# Design review: a nanobody against biotin/lipoyl-binding carrier protein

Target, biotin/lipoyl-binding carrier protein: MAEDVVAPMLGKVLRLAAEPGARVKEDETLLVMEAMKMEIQVVAPRDGTLTAFRVAPGDAVDAGDVIAVLD

Starting nanobody, numbered sequentially along the chain: EVQLVESGGGVVQPGGSLRLSCAASGFTFSRSQMYWYRQAAGIERELIAAIQRNGKTDYVDSVKGRFTISRDNSENTMYLQMNSLRAEDTGLYYCATFGRDRGGQYRTYWGQGTLVTVSS

In silico complex, binder last:
């Protein structure tokens, strides 16, 4: 079942921490973003396959923007 | 309805400690990320600490080593242990969470805040 992983707040993507196509576990870090001078880890909400990122390092994001898709 | 209620604020001297609590209801606390923000007078709210569902934490540099965020999923409560307090830590402290409203739109939910005053 596909599930969107979204940004929890306004910020900028710093780095991707998982590979598209890889199996990920619940709470595994998918990417790191910067918000308000703080690094925020965005984690997998459940076990699944990371099918895609919708963002790249350097991209700005708003709260609710889709950043990854988990299957 | 999502509700967040902060408590534990007060007046302390520099170098002192306080422990803040955030009681949560109206959502599945154990599956949420939780945040502490603070707001000094005349300044926008500042994100200072975050805790993931599994307890993994992140902090802004100005509080690292002094503040510890934690959670108790059985009590639907998040905490902020504040040690070595400084005058610049004075402000209104909010807990927050991010989620969907009834219309399916993502939003940030806030408590009303608890006041921390650090003065000699």
């Amino acid at each position: 079942m596909a599930e969107d992983v979204v940004a929890p707040m306004l910020g900028k993507v710093l780095r991707l921490a998982a590979e598209p196509g890889a199996r990920v576990k619940e709470d595994e870090t998918l990417l790191v973003m910067e918000a308000m001078k703080m690094e925020i880890q965005v984690v997998a909400p459940r076990d699944g396959t990371l099918t895609a990122f919708r963002v790249a390092p350097g991209d700005a994001v708003d709260a609710g923007d889709v950043i990854a898709v988990l299957d | 309805e999502v509700q967040l209620v902060e408590s534990g604020g007060g007046v302390v001297q520099p170098g002192g400690s306080l422990r803040l609590s955030c009681a949560a209801s109206g959502f599945t606390f154990s599956r949420s990320q939780m945040y502490w923000y603070r707001q000094a007078a005349g300044i926008e709210r500042e994100l200072i600490a975050a805790i993931q569902r599994n307890g993994k934490t992140d902090y802004v540099d100005s509080v690292k080593g002094r503040f510890t965020i934690s959670r108790d999923n059985s009590e639907n409560t998040m905490y902020l242990q504040m040690n070595s307090l400084r005058a610049e830590d004075t402000g209104l402290y909010y807990c927050a969470t991010f989620g969907r409203d009834r219309g399916g739109q993502y939003r940030t939910y806030w408590g009303q805040g608890t006041l921390v005053t650090v003065s000699s």

All structures and binding effects described here are computed predictions, not laboratory measurements.

## Round 1: R53S+N54D

With R53S+N54D, predicted binding suffers. In the binder's CDR2, Arg53 forms salt bridges with target Glu26 and Asp27 and hydrogen-bonds to the backbone of target Pro45. Serine manages only a hydrogen bond to Asp27, while binder Asp54 loses the packing that asparagine had against that residue. Making the loop more negative beside an acidic patch probably hurts, though the edits are not separated here.

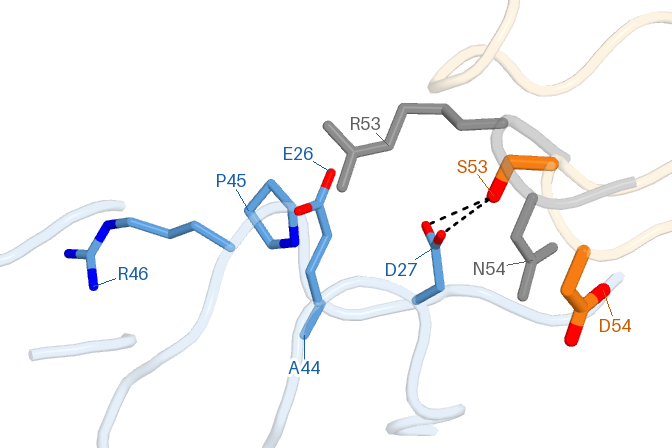
R53S+N54D near target Glu26, Asp27 and Pro45, with old side chains gray, new ones orange and target residues blue. Each close-up shows one of several predicted models, with close polar atoms joined by dashes; the text follows the consensus of the predictions, so the two can differ.

## Round 2: R53K+G99L

The computed effect of R53K+G99L on binding is neutral, and the parent sequence stays. Binder Lys53 keeps the salt bridges to target Glu26 and Asp27 but lets go of Pro45, suggesting that charge matters most. Position 99 in CDR3 makes no lasting contact as glycine or leucine.

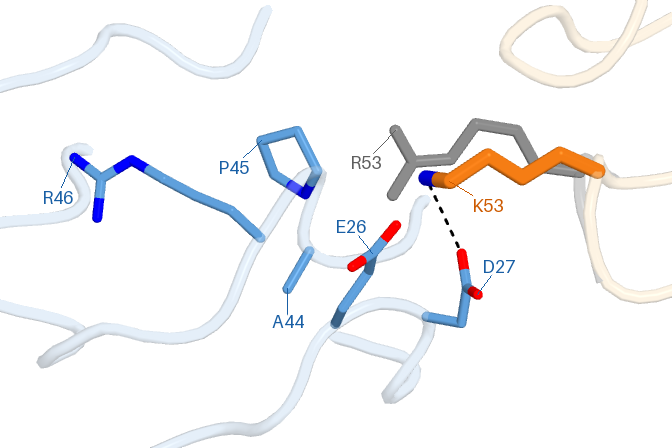
R53K near target Glu26, Asp27 and Pro45.

## Round 3: N54D

With N54D applied alone, binding is expected to be reduced. The binder loses its packing at this position against target Asp27, and its Lys56 stops hydrogen-bonding to target Thr29 and Gln41. Repulsion between carboxylates is a likely cause, and could also account for round 1.

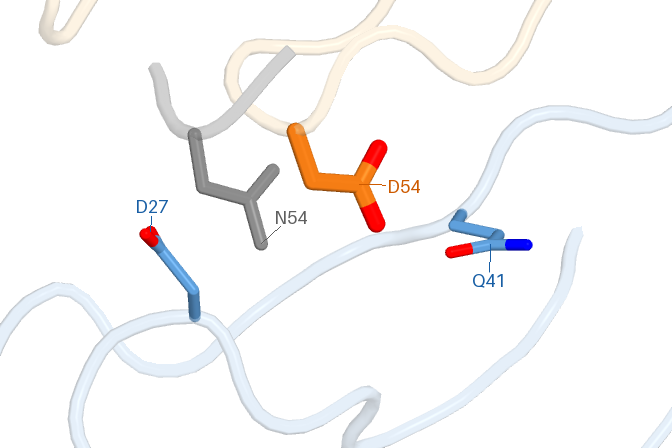
N54D beside target Asp27 and Gln41.

## Round 4: R53V+F98K

R53V+F98K, placed in the parent sequence, shifts predicted binding sharply for the worse. Valine removes the charge facing target Glu26 and Asp27, and lysine replaces a CDR3 ring that rests on target Val6, Ala7, Pro8 and Ala63. Either could be costly, but the variant cannot be placed reliably, so its contacts are unknown.

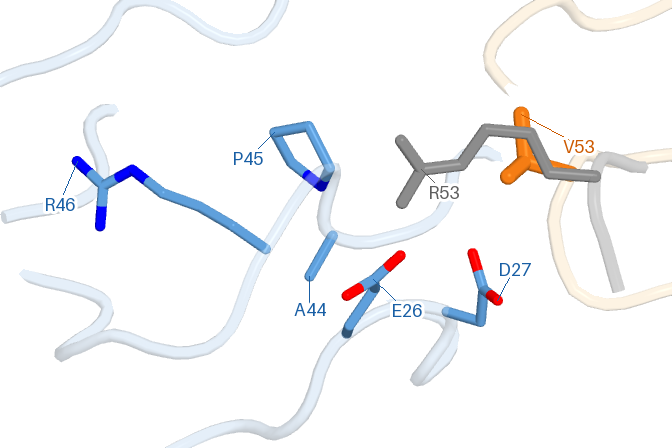
R53V, laid onto the parent sequence's pose, near target Glu26, Asp27 and Pro45.

## Round 5: Q52S+K56S

Think of Q52S+K56S as a major downgrade to modelled binding. In CDR2, Gln52 hydrogen-bonds to the backbone of target Gln41, and binder Lys56 to target Thr29 and Gln41. No dependable binding mode emerges with the serines, which may be too short to cover this strand.

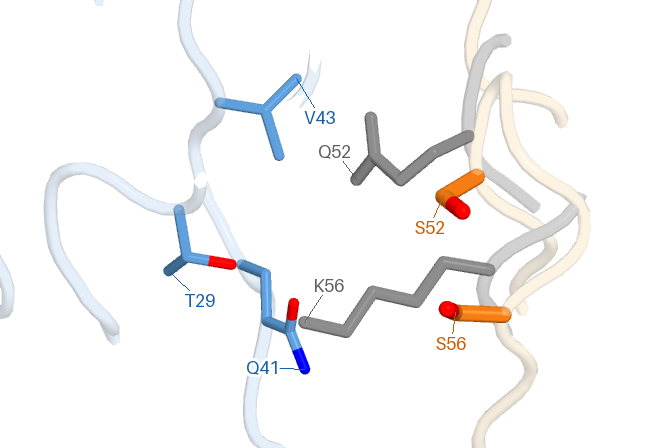
Q52S+K56S near target Thr29, Gln41 and Val43.

## Round 6: Y106L

When Y106L is introduced, the predicted complex is much weaker. Tyr106 in CDR3 lies against target Val6 and Gly64, and with leucine the binder's placement becomes uncertain. A broad, flat ring probably covers these small residues better than a branched chain.

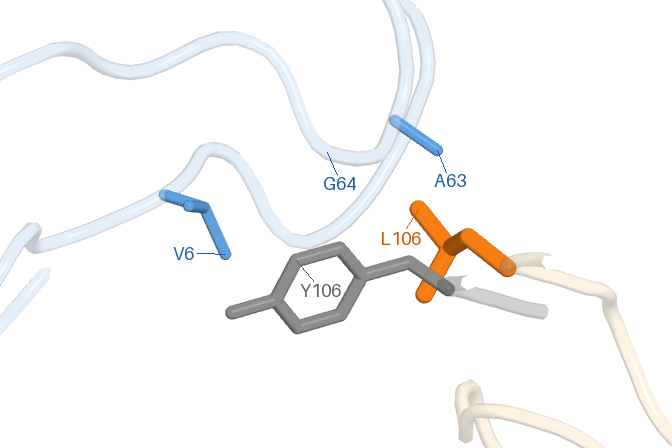
Y106L near target Val6, Ala63 and Gly64.

## Round 7: Q52I

With Q52I, predicted binding improves, and the edit joins the parent sequence. Binder position 52 trades its hydrogen bond to the target's Gln41 backbone for packing against target Val43, which binder Arg53 now touches too. The added nonpolar contact appears to outweigh both that bond and the ones lost from binder Lys56.

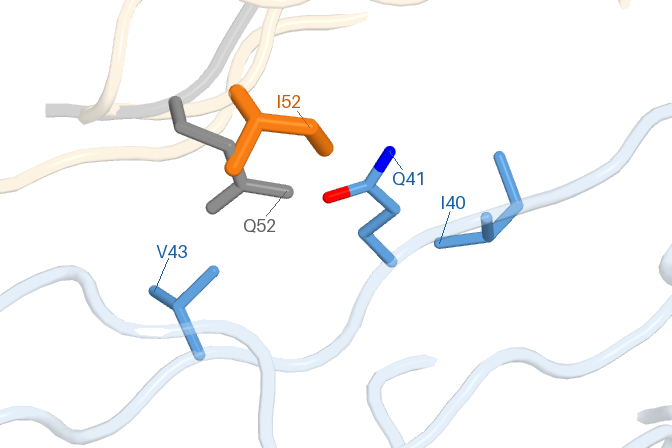
Q52I near target Ile40, Gln41 and Val43.

## Round 8: N54H

The computed effect of N54H on binding is detrimental. Binder Asn54 now hydrogen-bonds to the backbone of target Asp27, whereas histidine only rests against that residue. Binder Ile52 and Arg53 also come away from target Val43, so the larger ring may displace the loop.

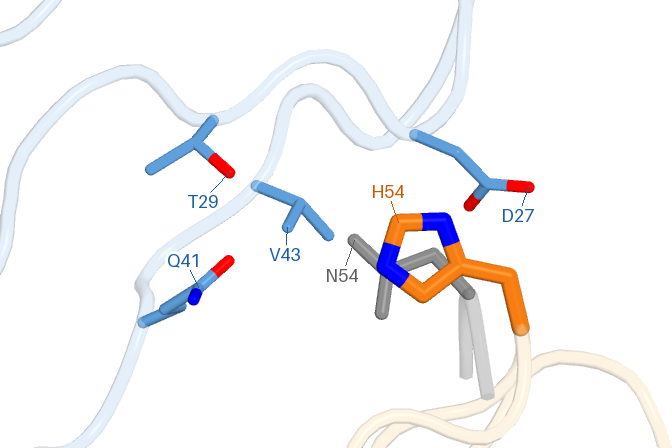
N54H near target Asp27, Thr29, Gln41 and Val43.

## Round 9: R31K+D58S

With R31K+D58S applied, binding is expected to be enhanced, and both edits carry forward. Lys31 in CDR1 keeps arginine's salt bridge to target Glu26 but drops its hydrogen bond to the target's Pro45 backbone. Ser58 in CDR2 preserves a hydrogen bond to the backbone of target Glu39. Removing a negative charge near that glutamate may help, but neither edit can take the credit alone.

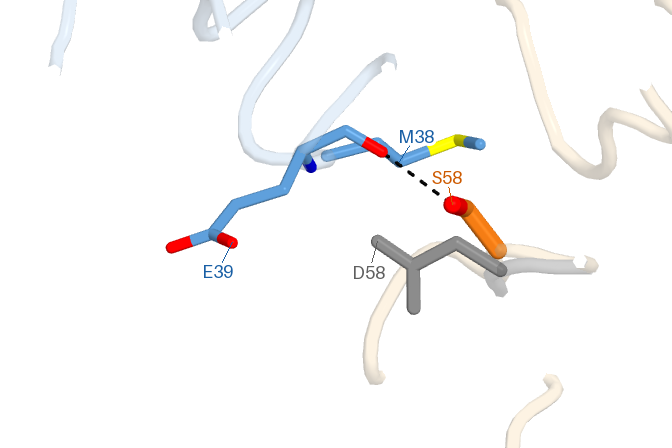
D58S beside target Met38 and Glu39.

## Round 10: F98Y

F98Y, placed in the parent sequence, shifts predicted binding steeply downward. The binder's ring still meets target Pro8 but exchanges Ala63 for Met9. The added hydroxyl probably fits poorly in this nonpolar spot and repositions the ring.

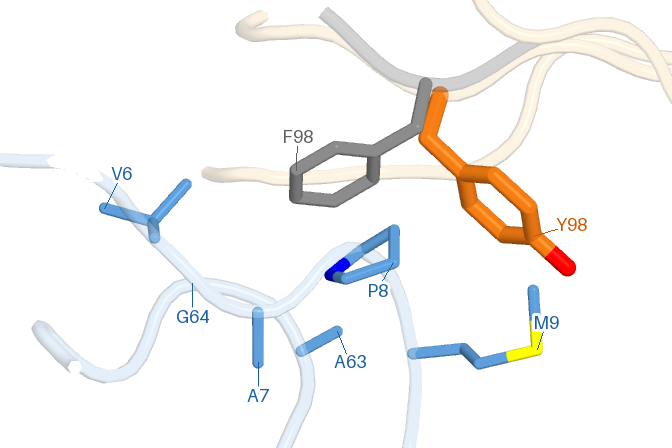
F98Y among target Pro8, Met9 and Ala63.

## Round 11: K56H+Y59W

Think of K56H+Y59W as neutral for modelled binding; neither edit is kept. Binder His56 lies against target Gln41 as lysine does and adds a hydrogen bond to it, with no evident benefit. Position 59 in CDR2 only grazes target Met38 with either ring.

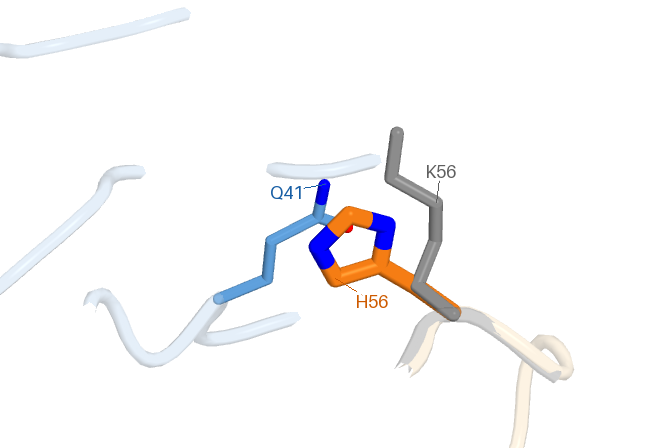
K56H beside target Gln41.

## Round 12: Y35L

When Y35L is introduced, the predicted complex is far weaker. Tyrosine and leucine at this CDR1 position both touch target Met9, so the contacts do not explain the loss. Methionine often sits favorably against aromatic rings, an interaction leucine may fail to replace.

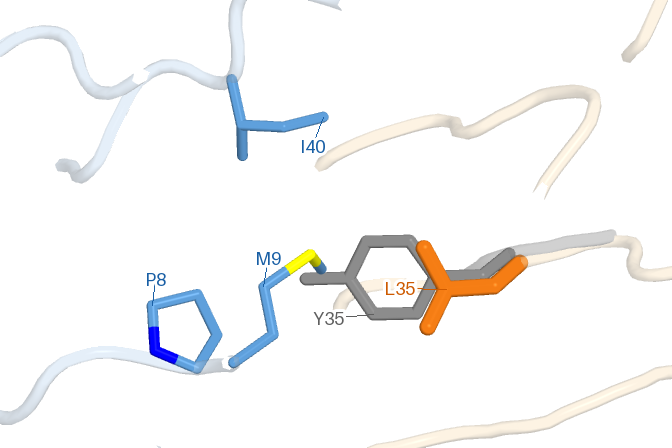
Y35L near target Pro8, Met9 and Ile40.

## Round 13: K31R+I52T

With K31R+I52T, predicted binding suffers. Binder Arg31 regains its hydrogen bond to the target's Pro45 backbone, but Thr52 merely brushes target Gln41 and Val43, whereas isoleucine packs against Gln41. Binder Asn54 also loses its bond to the backbone of target Asp27. The restored hydrogen bond evidently does not offset the pair's costs.

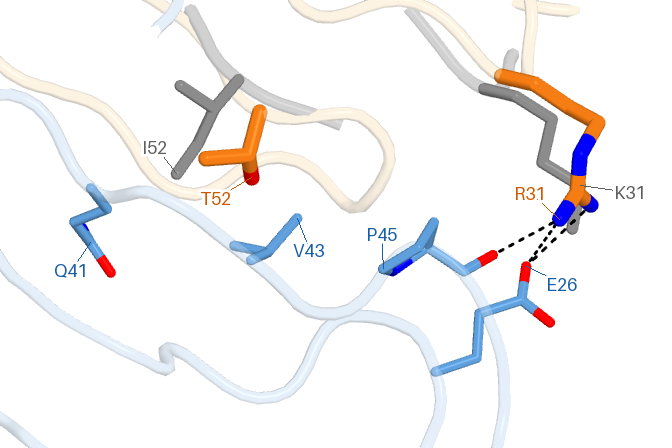
K31R+I52T near target Glu26, Gln41, Val43 and Pro45.

## Round 14: I52T

The computed effect of I52T alone on binding is neutral, and isoleucine stays. Here binder Thr52 packs against target Val43 and hydrogen-bonds to target Asp27, so either beta-branched side chain seems adequate. The loss in round 13 therefore points to K31R, alone or in combination with threonine.

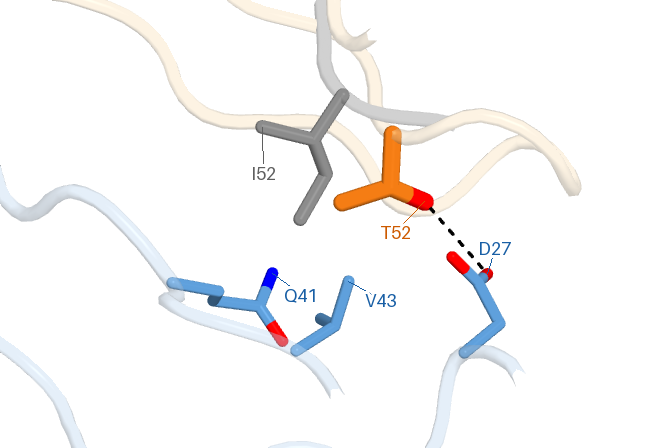
I52T near target Asp27, Gln41 and Val43.

## Round 15: S58D+Y59I

With S58D+Y59I applied, binding is expected to be maintained, and the parent sequence stands. Binder Asp58 keeps the bond to the target's Glu39 backbone and adds contact with target Met38, which Ile59, like tyrosine, hardly reaches. Tolerance of aspartate weakens the charge argument from round 9 and hints that K31R mattered more, although Y59I clouds the comparison.

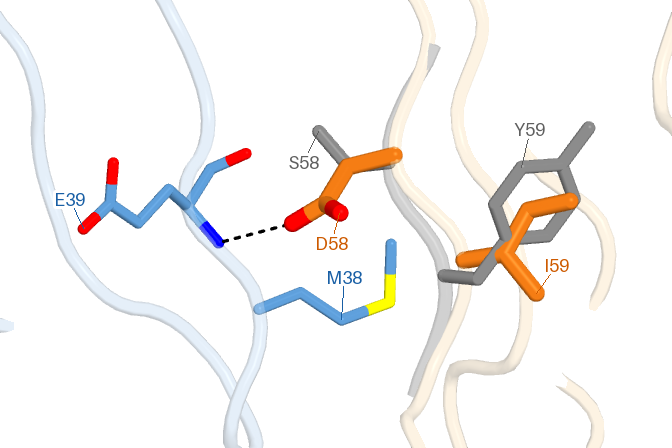
S58D+Y59I beside target Met38 and Glu39.

## Round 16: K56V

K56V, placed in the parent sequence, shifts predicted binding favorably and is kept. Valine retains lysine's packing against target Gln41, while binder Ile52 moves from Gln41 to target Val43. Lysine was no longer making steady hydrogen bonds here, so a compact side chain may supply the same contact with less flexibility to give up.

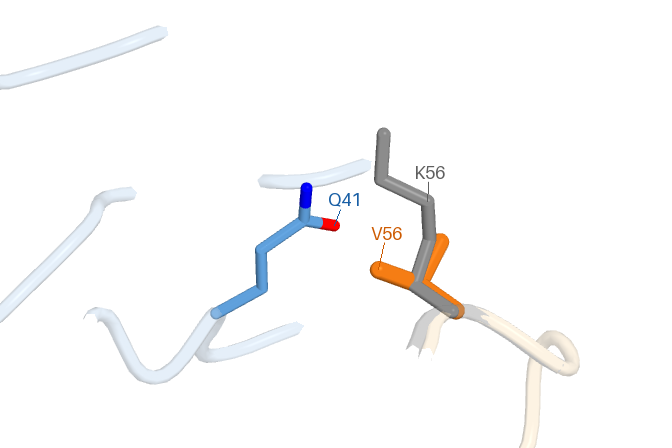
K56V beside target Gln41.

## Round 17: Y106W

Think of Y106W as a neutral edit for modelled binding; tyrosine stays. Binder Trp106 covers the same target residues, Val6 and Gly64. Set against leucine in round 6, this suggests that an aromatic face matters more than its exact size.

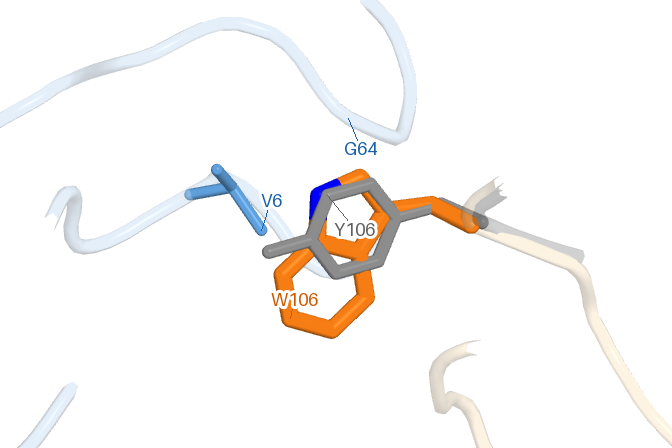
Y106W near target Val6 and Gly64.

## Round 18: F98W

When F98W is introduced, the predicted complex is much weaker. Binder Trp98 keeps contact with target Pro8 and Ala63 and also reaches Gly64, so lost contacts do not account for the result. Together with F98Y, it suggests a site with little room beyond a phenyl ring.

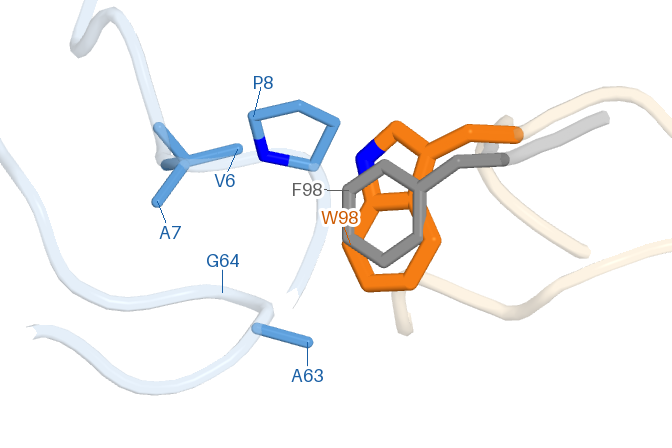
F98W among target Pro8, Ala63 and Gly64.

## Round 19: K31D+V56K

With K31D+V56K, predicted binding suffers badly. Binder Asp31 loses the salt bridge to target Glu26 and probably repels it, while Lys56 only skims target Thr29 and Gln41, giving up valine's packing. V56K also undoes an earlier gain, so the charge reversal cannot take all the blame.

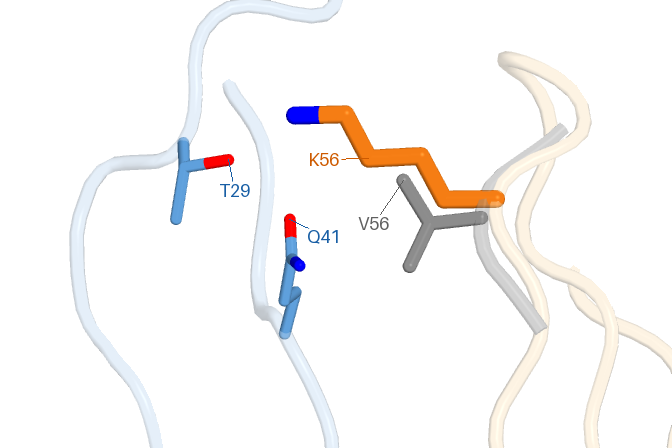
V56K near target Thr29 and Gln41.

## The resulting design: R31K+Q52I+K56V+D58S

The best design carries the edits from rounds 7, 9 and 16. It is predicted to bind far better than the starting nanobody, with a confidently modelled interface.

Final sequence: EVQLVESGGGVVQPGGSLRLSCAASGFTFSKSQMYWYRQAAGIERELIAAIIRNGVTSYVDSVKGRFTISRDNSENTMYLQMNSLRAEDTGLYYCATFGRDRGGQYRTYWGQGTLVTVSS

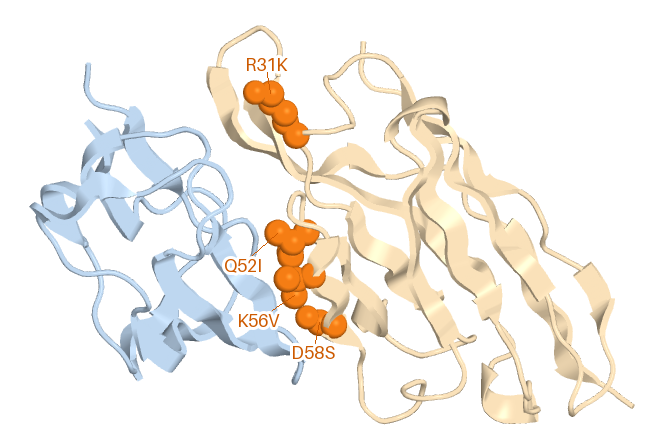
The whole final complex, with the target pale blue, the binder pale orange and the side chains of R31K+Q52I+K56V+D58S as orange spheres.

## What this target wants from a binder

The predictions favor aromatic side chains over the target's nonpolar surface. Binder Tyr35 meets target Met9, and tyrosine or tryptophan at 106 covers target Val6 and Gly64; leucine is a poor substitute at both. Binder Phe98, against target Pro8 and Ala63, is stricter and tolerates neither tyrosine nor tryptophan.

Near target Glu26 and Asp27, they favor positive charge, with lysine at binder position 31 and arginine or lysine at 53, alongside a neutral Asn54. Designs with aspartate facing this patch, or histidine at 54, fare worse.

Along the target's Gln41 and Val43, they favor beta-branched residues: isoleucine or threonine at binder position 52 and valine at 56. Shrinking both to serine is best avoided, and extra hydrogen bonds alone promise no gain.

Binder positions 58, 59 and 99 appear permissive, though each changes only as part of a pair. Framework Tyr37, Leu47 and Val60 together cover target Met9, Met36 and Met38, but they are never edited, so their preferences remain untested.